Side-chain replacements in an antibody Fv designed against Bem1

The target is a portion of the yeast bud emergence protein 1 (Bem1): GPLGSLYAIVLYDFKAEKADELTTYVGENLFICAHHNCEWFIAKPIGRLGGPGLVPVGFVSIIDIATGYATGNDVIEDIKSVNLPTVQEWKSNIARYKASNISLGSVE

The starting binder is an antibody Fv: VH: QVQLVQSGAEVKKPGASVKVSCKASGYNINAGSIQWVRQAPGQGLEWMGEIDPYFGITEYTENFKDRVTMTRDTSTSTVYMELSSLRSEDTAVYYCARMLLTLEGHLYMDVWGQGTLVTVSS VL: DIQMTQSPSSLSASVGDRVTITCGASENIDDDVNWYQQKPGKAPKLLIYGADSLEDGVPSRFSGSGSGTDFTLTISSLQPEDFATYYCQNSFEKPYTFGQGTKVEIK

In silico complex, binder last:
């Protein structure tokens, strides 16, 4: 099936130190694409240009988009519930899409 | 300035325990896991385990799992490594280090504490 | 557990020499190798991550290469401050084991 994703709200400002990290600010909404060992998320901001970039899991709260509130779950449960890919799976799937000549932009 | 500052040197007798602290400054300690590495005199580096400070989740090598406990106090931006049932072979410098990730999935230890010498002698 | 084997265990070289240190992994670890420099009495310092990526602030005379099981750290023109011990590290899977180290000494 298709790769899962999550939505999150930023709880604490995170200032990127490395090129691959995403600077983000309290109250921003993020689209969550992947995780590494439930410790880091690959995220994209919603409502501004930026990303994808790394954000620590502890800096965000996963939201239930239907209610607009936090899920209230352990983040590991949320990751499993949508089958959020690992960073490596996410990277492999993008490479596979490019190799199959499938345009990612066609999903606009 | 991102730093990891460790507690001072300790002298212990065999059978005792030691608890080494590692305090983060200049960044939020929840950003990246903390690794513990030791180095006996004249020897190489030995990875002991890690702690994810946000969840408190730990993983230890087989050699240490029965004697090591890693904990955290996020309110003071500090993690701790406690090694029990000390023996002379545990004499070493103990380092903490932050582990970061790239978008390509690479892990690396970019910032290290200054090290804590633990001497175990009768 | 993945074992990392460095070669040589020590070497002597002169300022300006090209120095090559190798690291072999006991199984395929893709490009998940880091290299560290350690001077006496100091903590290790990251040089290279992901087999070939240079950490910010590290001089360009340092380079890394390799994938799979065979990895190399190269210093293109050895400087006086490069006399140190160098370690490779598996970052592919836990435990994140280190090689035994290579001591680079002045000739």
């Amino acid at each position: 099936g298709p790769l899962g994703s999550l939505y999150a709200i930023v709880l604490y400002d995170f200032k990127a130190e490395k090129a691959d990290e995403l600077t983000t600010y309290v109250g921003e909404n993020l689209f969550i694409c992947a995780h590494h060992n439930c410790e880091w998320f690959i995220a994209k901001p919603i409502g501004r240009l930026g990303g994808p970039g790394l954000v620590p899991v502890g800096f965000v709260s996963i939201i239930d988009i239907a209610t607009g509130y936090a899920t209230g779950n352990d983040v590991i449960e949320d990751i499993k519930s949508v089958n959020l890919p690992t960073v490596q799976e996410w990277k492999s799937n993008i490479a596979r899409y490019k190799a199959s000549n499938i345009s990612l932009g066609s999903v606009e | 300035q991102v730093q990891l500052v460790q507690s001072g040197a300790e002298v212990k007798k065999p059978g005792a325990s030691v608890k080494v602290s590692c305090k983060a400054s200049g960044y939020n300690i929840n950003a990246g896991s903390i690794q513990w590495v030791r180095q006996a005199p004249g020897q190489g580096l030995e990875w002991m385990g890690e702690i994810d400070p946000y969840f408190g989740i730990t993983e230890y090598t087989e050699n240490f799992k029965d004697r090591v406990t890693m904990t955290r106090d996020t309110s003071t931006s500090t993690v701790y490594m406690e090694l029990s049932s000390l023996r002379s072979e545990d004499t070493a410098v103990y380092y903490c280090a932050r582990m970061l990730l790239t978008l390509e999935g690479h892990l690396y230890m970019d910032v290290w504490g200054q090290g804590t010498l633990v001497t175990v002698s009768s | 557990d993945i074992q990392m084997t460095q070669s040589p265990s020590s070497l002597s070289a002169s300022v300006g020499d090209r120095v090559t240190i190798t690291c072999g992994a006991s199984e395929n670890i893709d490009d998940d190798v880091n290299w560290y420099q350690q001077k006496p009495g100091k903590a290790p310092k990251l040089l290279i991550y992901g087999a070939d990526s240079l950490e910010d602030g590290v001089p360009s005379r340092f380079s890394g290469s390799g994938s799979g099981t065979d990895f190399t750290l190269t210093i293109s023109s050895l400087q006086p401050e490069d006399f140190a011990t160098y370690y490779c590290q598996n970052s592919f899977e836990k435990p994140y084991t280190f090689g035994q180290g290579t001591k680079v000494e002045i000739k």

The site combines loop residues (Phe14, Glu17, Lys18, Asp20, Glu21, Asn37), strand residues (His36, Glu39, Trp40, Ile42, Gly53, Leu54, Pro56) and helical positions such as Gly58, Phe59 and Lys91. Binder residues are marked HC (heavy chain) or LC (light chain) and numbered sequentially along each chain; unmarked residues belong to the target. All structures, and all judgments of stronger or weaker binding, come from computation rather than experiment. Each variant is made from, and compared with, the best design so far, called the working design.

1. HC Tyr54His replaces a CDR-H2 ring that rests against Gly58. Binding after this replacement is predicted to be reduced, and the starting sequence remains the working design. Histidine offers a smaller, more polar ring, but the variant has no reliable modelled position on the target, so contacts cannot explain the loss.

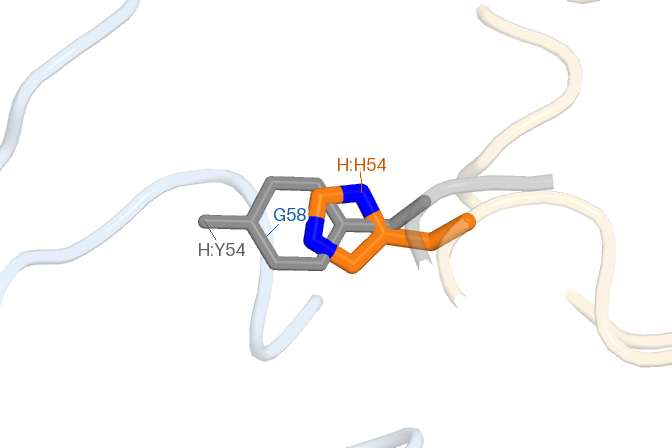
HC Tyr54His near Gly58, with the old side chain in gray, the new one in orange and target residues in blue. In every panel, a dashed line is a polar contact in that particular model; some don't hold up in repeat predictions, and the text doesn't count them.

2. HC Asp52Ile replaces a CDR-H2 carboxylate lying close to another, that of Glu39. Predicted affinity stands far above that of the working design, and the replacement is carried forward. Isoleucine lies against Glu39, probably exchanging charge repulsion for a close fit. The gain comes even though HC Arg98 now sits near the similarly charged Lys18.

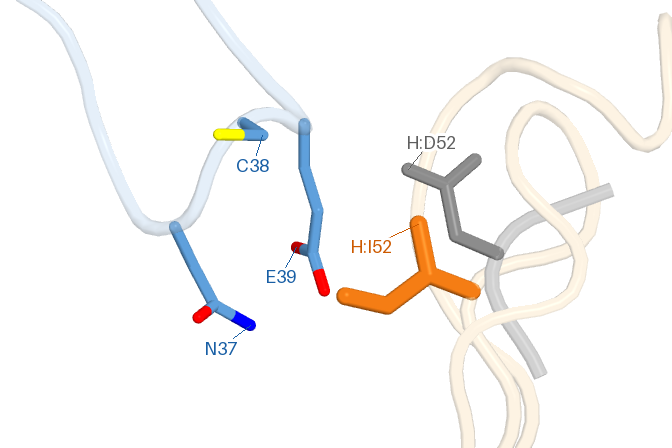
HC Asp52Ile with Asn37, Cys38 and Glu39.

3. HC Ile52Tyr, HC Leu103Arg and HC Leu107Met come together. HC Ile52 touches Glu39, and HC Leu107 touches His36. HC Leu103, in CDR-H3, nestles among Asp20, Ile42, Gly53 and Leu54, with a backbone hydrogen bond to Asp20. The bottom line is much poorer predicted binding. No dependable pose emerges. A long, charged arginine may suit the largely nonpolar surroundings of HC position 103 badly, but the three effects cannot be separated.

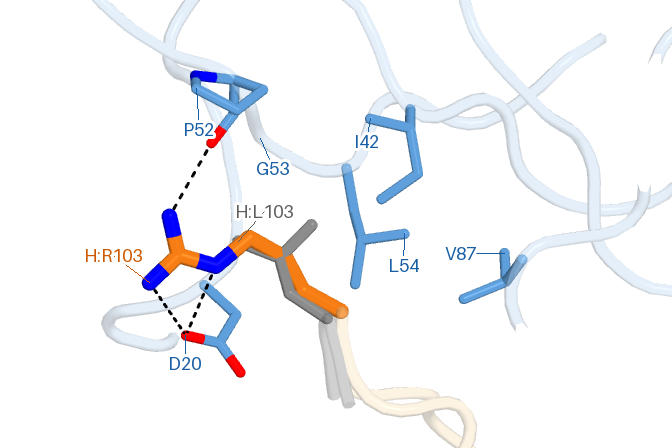
HC Leu103Arg with Asp20, Ile42, Pro52, Gly53, Leu54 and Val87.

4. HC Ile52Val, HC Tyr54His and HC Phe55Ser shrink three CDR-H2 residues. The first two touch Glu39 and Gly58, respectively, while the phenylalanine meets Cys38, Val57 and Val75. Computed binding is about unchanged, and the working design stays. Valine and histidine keep their predecessors' partners, serine makes no lasting contact, and HC Ser33 gains a backbone hydrogen bond to Glu39. The phenylalanine contacts seem dispensable here, although gains and losses may be cancelling.

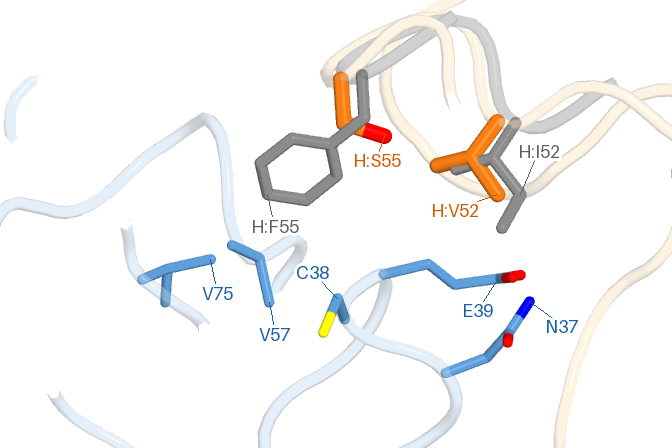
HC Ile52Val and HC Phe55Ser with Asn37, Cys38, Glu39, Val57 and Val75.

5. HC Thr102Lys and LC Lys94His alter two marginal contacts: the threonine grazes Asp20, Leu54 and Val87, and the lysine grazes Asn37. Expected affinity stands far below that of the working design. HC Lys102 only brushes Asp20 and Leu54, forming no salt bridge, and LC His94 has no stable partner. These small contact changes do not account for so large a loss.

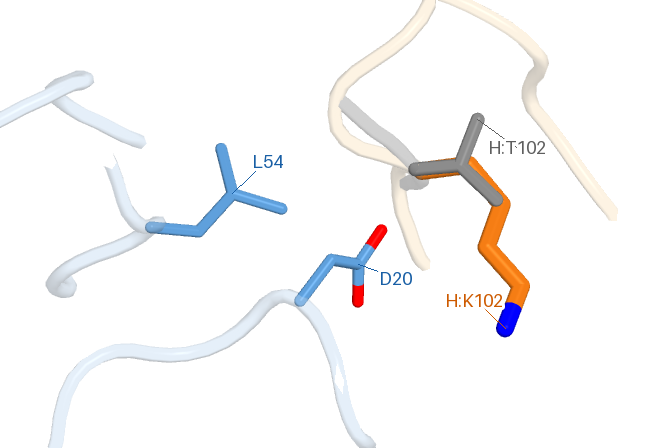
HC Thr102Lys with Asp20 and Leu54.

6. HC Gly32Tyr and HC Ser33Asn enlarge two CDR-H1 residues. Both lightly touch Glu39, and the glycine also brushes Trp40. The net result is much poorer predicted binding. Yet the tyrosine meets Phe14, Glu21 and Trp40 and hydrogen-bonds to Glu21, while the asparagine hydrogen-bonds to Glu39. Elsewhere, HC Phe55 loses Cys38 and HC Leu103 loses Gly53. The added bulk may shift the binder's seating at a cost that the new contacts do not repay.

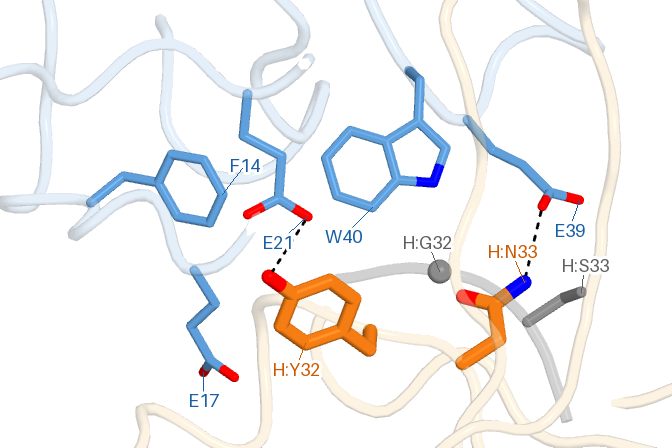
HC Gly32Tyr and HC Ser33Asn with Phe14, Glu17, Glu21, Glu39 and Trp40.

7. HC Tyr54Leu and HC Leu103Asn replace the ring over Gly58 and the leucine beside Asp20, Ile42, Gly53 and Leu54. Binding after the pair is predicted to be greatly reduced. The variant cannot be placed with confidence. Asparagine is near leucine in size but polar, so lost hydrophobic contact is a plausible cause, though HC Leu54 may contribute.

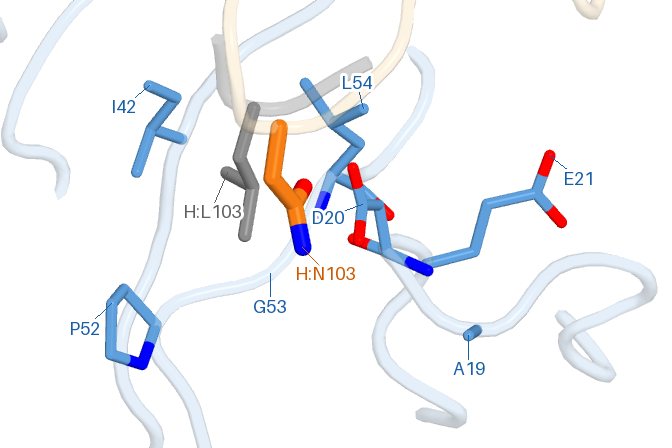
HC Leu103Asn, laid onto the earlier design's pose, with Ala19, Asp20, Glu21, Ile42, Pro52, Gly53 and Leu54.

8. HC Leu103Asn returns with HC Phe55Ile and HC Leu101Ile. HC Phe55 touches Cys38, Val57 and Val75, and HC Leu101 lies against His36, Trp40 and Leu54. Modelled affinity stands far below that of the working design. HC Ile101 keeps the same partners, while HC Ile55 meets Ile76 instead. HC Asn103 retains the backbone bond to Asp20 but loses Ile42, Gly53 and Leu54, suggesting that this bond cannot substitute for a nonpolar side chain.

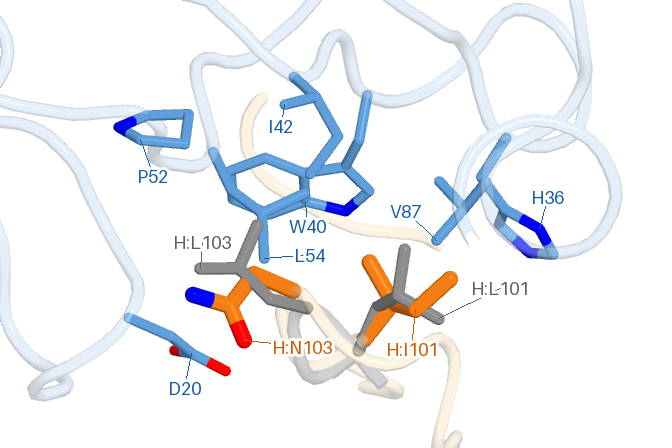
HC Leu103Asn and HC Leu101Ile with Asp20, His36, Trp40, Ile42, Pro52, Leu54 and Val87.

9. HC Leu100Ile, HC Leu101Ala and HC Leu103Tyr change three CDR-H3 leucines. The first touches Lys18, and the others cover the patch formed by His36, Trp40, Ile42 and Leu54. The upshot is much poorer computed binding. No trustworthy pose results. Alanine may leave a gap while tyrosine crowds its neighbours, but neither idea is tested separately.

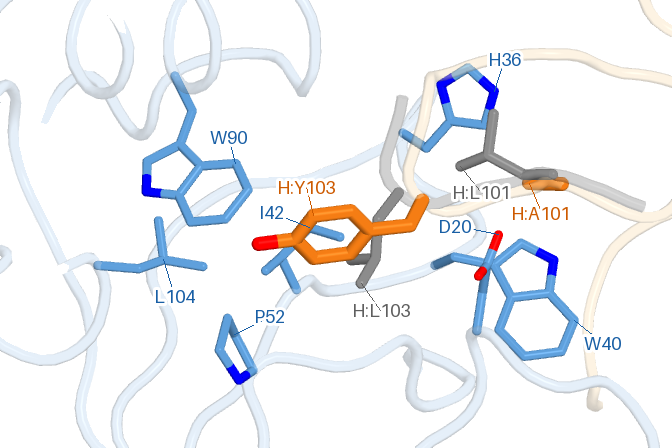
HC Leu103Tyr and HC Leu101Ala with Asp20, His36, Trp40, Ile42, Pro52, Trp90 and Leu104.

10. HC Ile52Thr, HC Ile57Lys and HC Glu104Gly are combined. HC Ile52 touches Glu39, HC Ile57 has no consistent partner, and HC Glu104 makes a backbone hydrogen bond to Lys91. Predicted binding to the target is reduced. Threonine stays against Glu39 and adds a hydrogen bond, lysine skims Asn37, and glycine preserves the backbone bond. Lost contacts therefore offer no explanation; glycine's flexibility or threonine's polarity might be responsible.

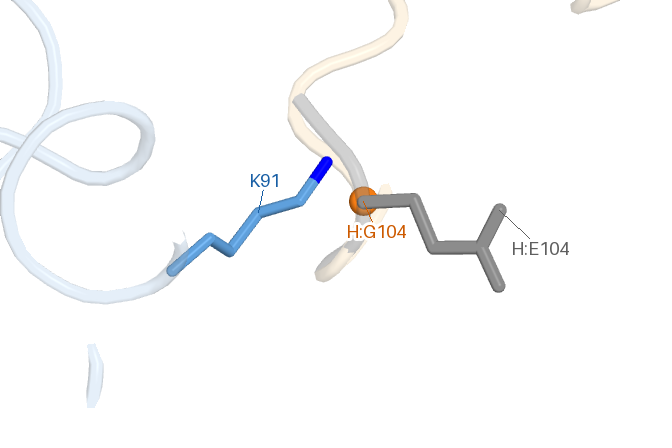
HC Glu104Gly with Lys91.

11. HC Ser33Lys, HC Leu100Phe and HC Leu103Thr replace residues that, in order, graze Glu39, touch Lys18 and fill the space by Ile42 and Leu54. Predicted affinity stands far below that of the working design. The complex has no well-defined pose. Threonine may be too short and polar to do leucine's job, and the two enlarged residues could add crowding.

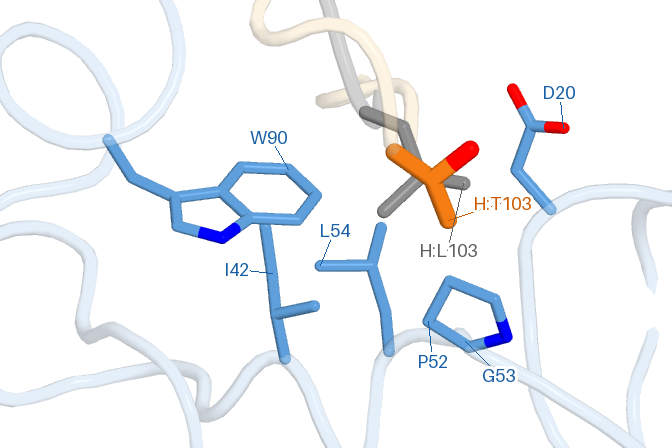
HC Leu103Thr with Asp20, Ile42, Pro52, Gly53, Leu54 and Trp90.

12. HC Tyr54His and HC Ile57Lys replace the ring against Gly58 and an isoleucine with no regular target contact. The bottom line is improved predicted binding, and both are carried forward. Histidine keeps the Gly58 contact, lysine hydrogen-bonds to Asn37, and HC Glu104 gains a backbone bond to Gln88. Lysine's reach and positive charge may suit the region near acidic Glu39. Each replacement has also appeared in a poorer variant, however, so their value seems to depend on context.

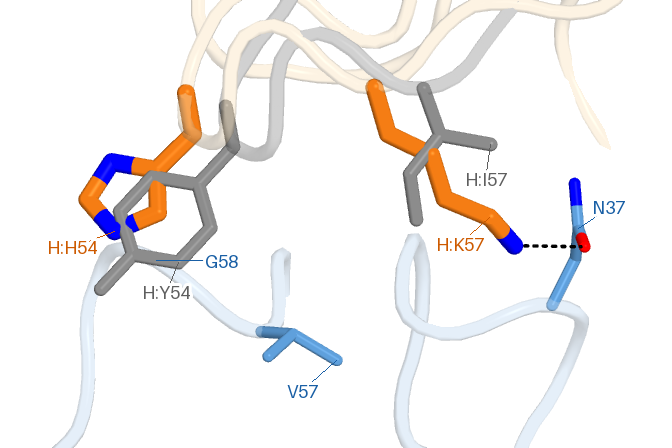
HC Tyr54His and HC Ile57Lys with Asn37, Val57 and Gly58.

13. HC Phe55Ser, HC Leu100Arg and HC Leu107Val come together. The phenylalanine touches Cys38, Val57 and Val75, and the leucines touch Lys18 and His36, respectively. Binding is predicted to improve, and all three enter the working design. Arginine forms salt bridges with Glu17 and Glu21 while lying along Lys18 and Trp40. Valine keeps His36, serine has no steady partner, and HC Ala31 gains Trp40. Charge pairing with the acidic loop is the likeliest benefit, though arginine is not tested alone.

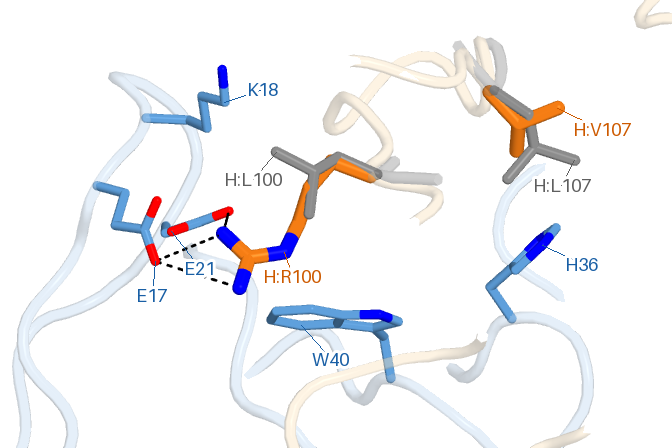
HC Leu100Arg and HC Leu107Val with Glu17, Lys18, Glu21, His36 and Trp40.

14. HC Ile52Thr, HC Val107Leu and HC Tyr108Gln replace residues that touch Glu39, touch His36 and brush Lys18, respectively. Computed affinity stands below that of the working design. Leucine keeps His36, and glutamine makes no lasting contact. Threonine again hydrogen-bonds to Glu39, but HC Ser33 loses its bonds to that residue and HC Glu50 loses its bond to Asn37. The new bond may come at the expense of an existing network.

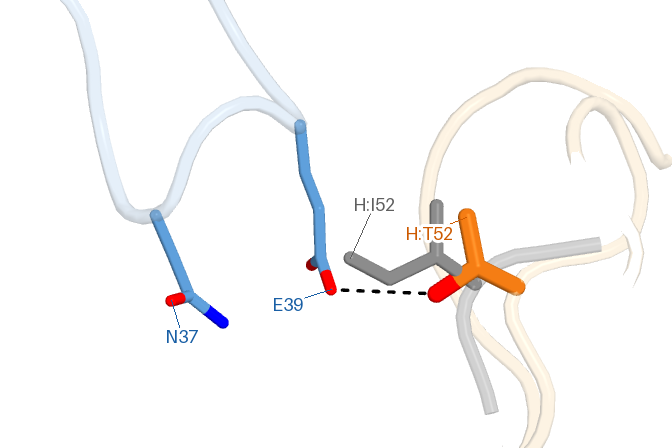
HC Ile52Thr with Asn37 and Glu39.

15. HC Gly32Tyr, HC Ile52Trp and HC Arg100Gly alter all three heavy-chain CDRs. The glycine grazes Glu39, Trp40 and Pro56, the isoleucine touches Glu39, and the arginine bridges Glu17 and Glu21. The overall result is much poorer predicted binding. Tyrosine hydrogen-bonds to Glu21 and tryptophan to Glu39, but the arginine's salt bridges vanish and HC Ala31 loses Trp40 and Pro56. Lost charge pairing and crowding could both contribute.

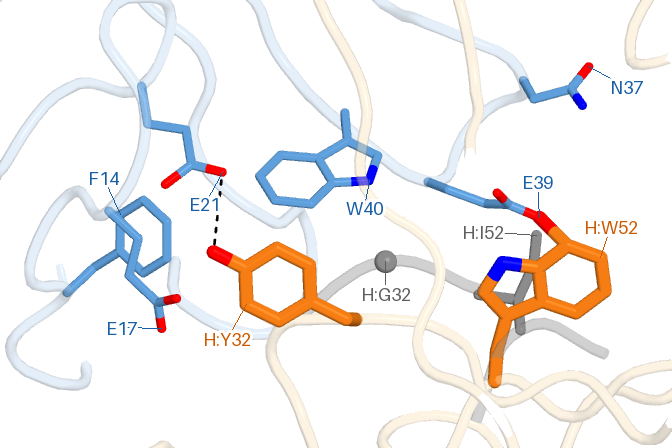
HC Gly32Tyr and HC Ile52Trp with Phe14, Glu17, Glu21, Asn37, Glu39 and Trp40.

16. HC Asn28Val and HC Thr102Trp replace an asparagine against Phe59 and a threonine that skims Asp20, Leu54 and Val87. Binding is expected to be greatly reduced. Valine keeps Phe59 and tryptophan presses against Asp20, but HC Arg100 loses Lys18, HC Leu103 loses Gly53, and HC Ser33 loses its backbone bond to Glu39. A large residue at HC position 102 may displace CDR-H3, which would also fit variant 5.

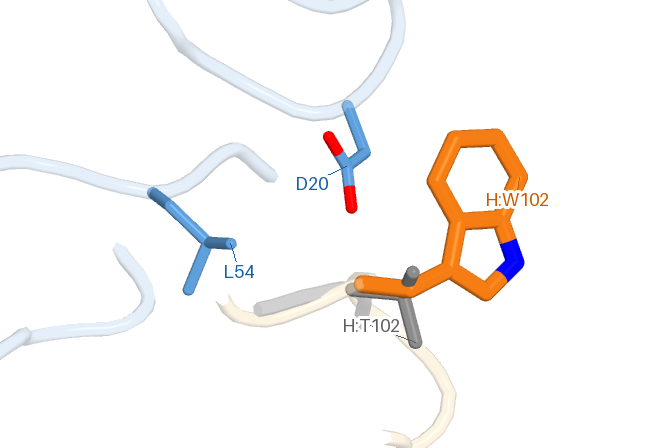
HC Thr102Trp with Asp20 and Leu54.

The best design overall is variant 13, predicted to bind far better than the start, with a confidently modelled interface. It carries HC Asp52Ile, Tyr54His, Phe55Ser, Ile57Lys, Leu100Arg and Leu107Val: VH: QVQLVQSGAEVKKPGASVKVSCKASGYNINAGSIQWVRQAPGQGLEWMGEIIPHSGKTEYTENFKDRVTMTRDTSTSTVYMELSSLRSEDTAVYYCARMRLTLEGHVYMDVWGQGTLVTVSS VL: DIQMTQSPSSLSASVGDRVTITCGASENIDDDVNWYQQKPGKAPKLLIYGADSLEDGVPSRFSGSGSGTDFTLTISSLQPEDFATYYCQNSFEKPYTFGQGTKVEIK

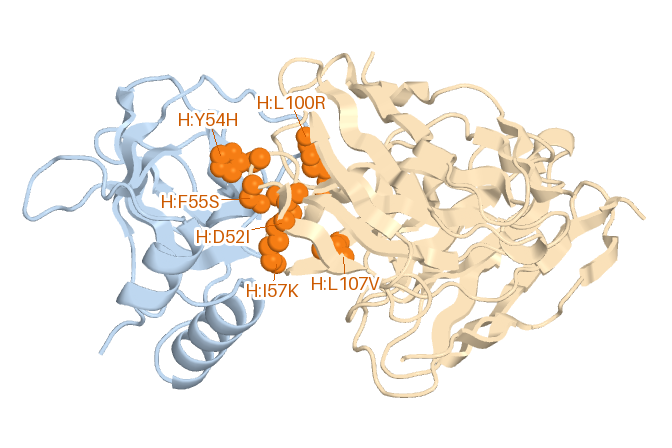
The final complex, with the target in pale blue, the binder in pale orange and side chains that differ from the start as orange spheres.

The predictions favor a binder that combines hydrophobic contact with matched charges. HC Leu101 and HC Leu103 cover the patch around His36, Trp40, Ile42 and Leu54, and HC Val107 adds contact with His36. The charged loop is met by HC Arg100 at Glu17 and Glu21, by HC Arg98 at Glu17, and by HC Asp110 and LC Glu55 at Lys18. Beside Glu39, the best-supported lesson is a modest nonpolar residue such as isoleucine at HC position 52, with HC Ser33 supplying hydrogen bonds. HC Asn28 and HC Ala31 cover Phe59. Histidine at HC position 54 and lysine at HC position 57 are favored together, although the lysine's bond to Asn37 is not evident in the final interface, and HC position 55 needs no aromatic ring.

The predictions disfavor aspartate at HC position 52. They also argue against replacing HC Leu103 or enlarging HC Gly32 or HC Thr102, though these changes are seen only in combinations. An added hydrogen bond is a poor guide by itself, since several variants gain one and still lose predicted affinity.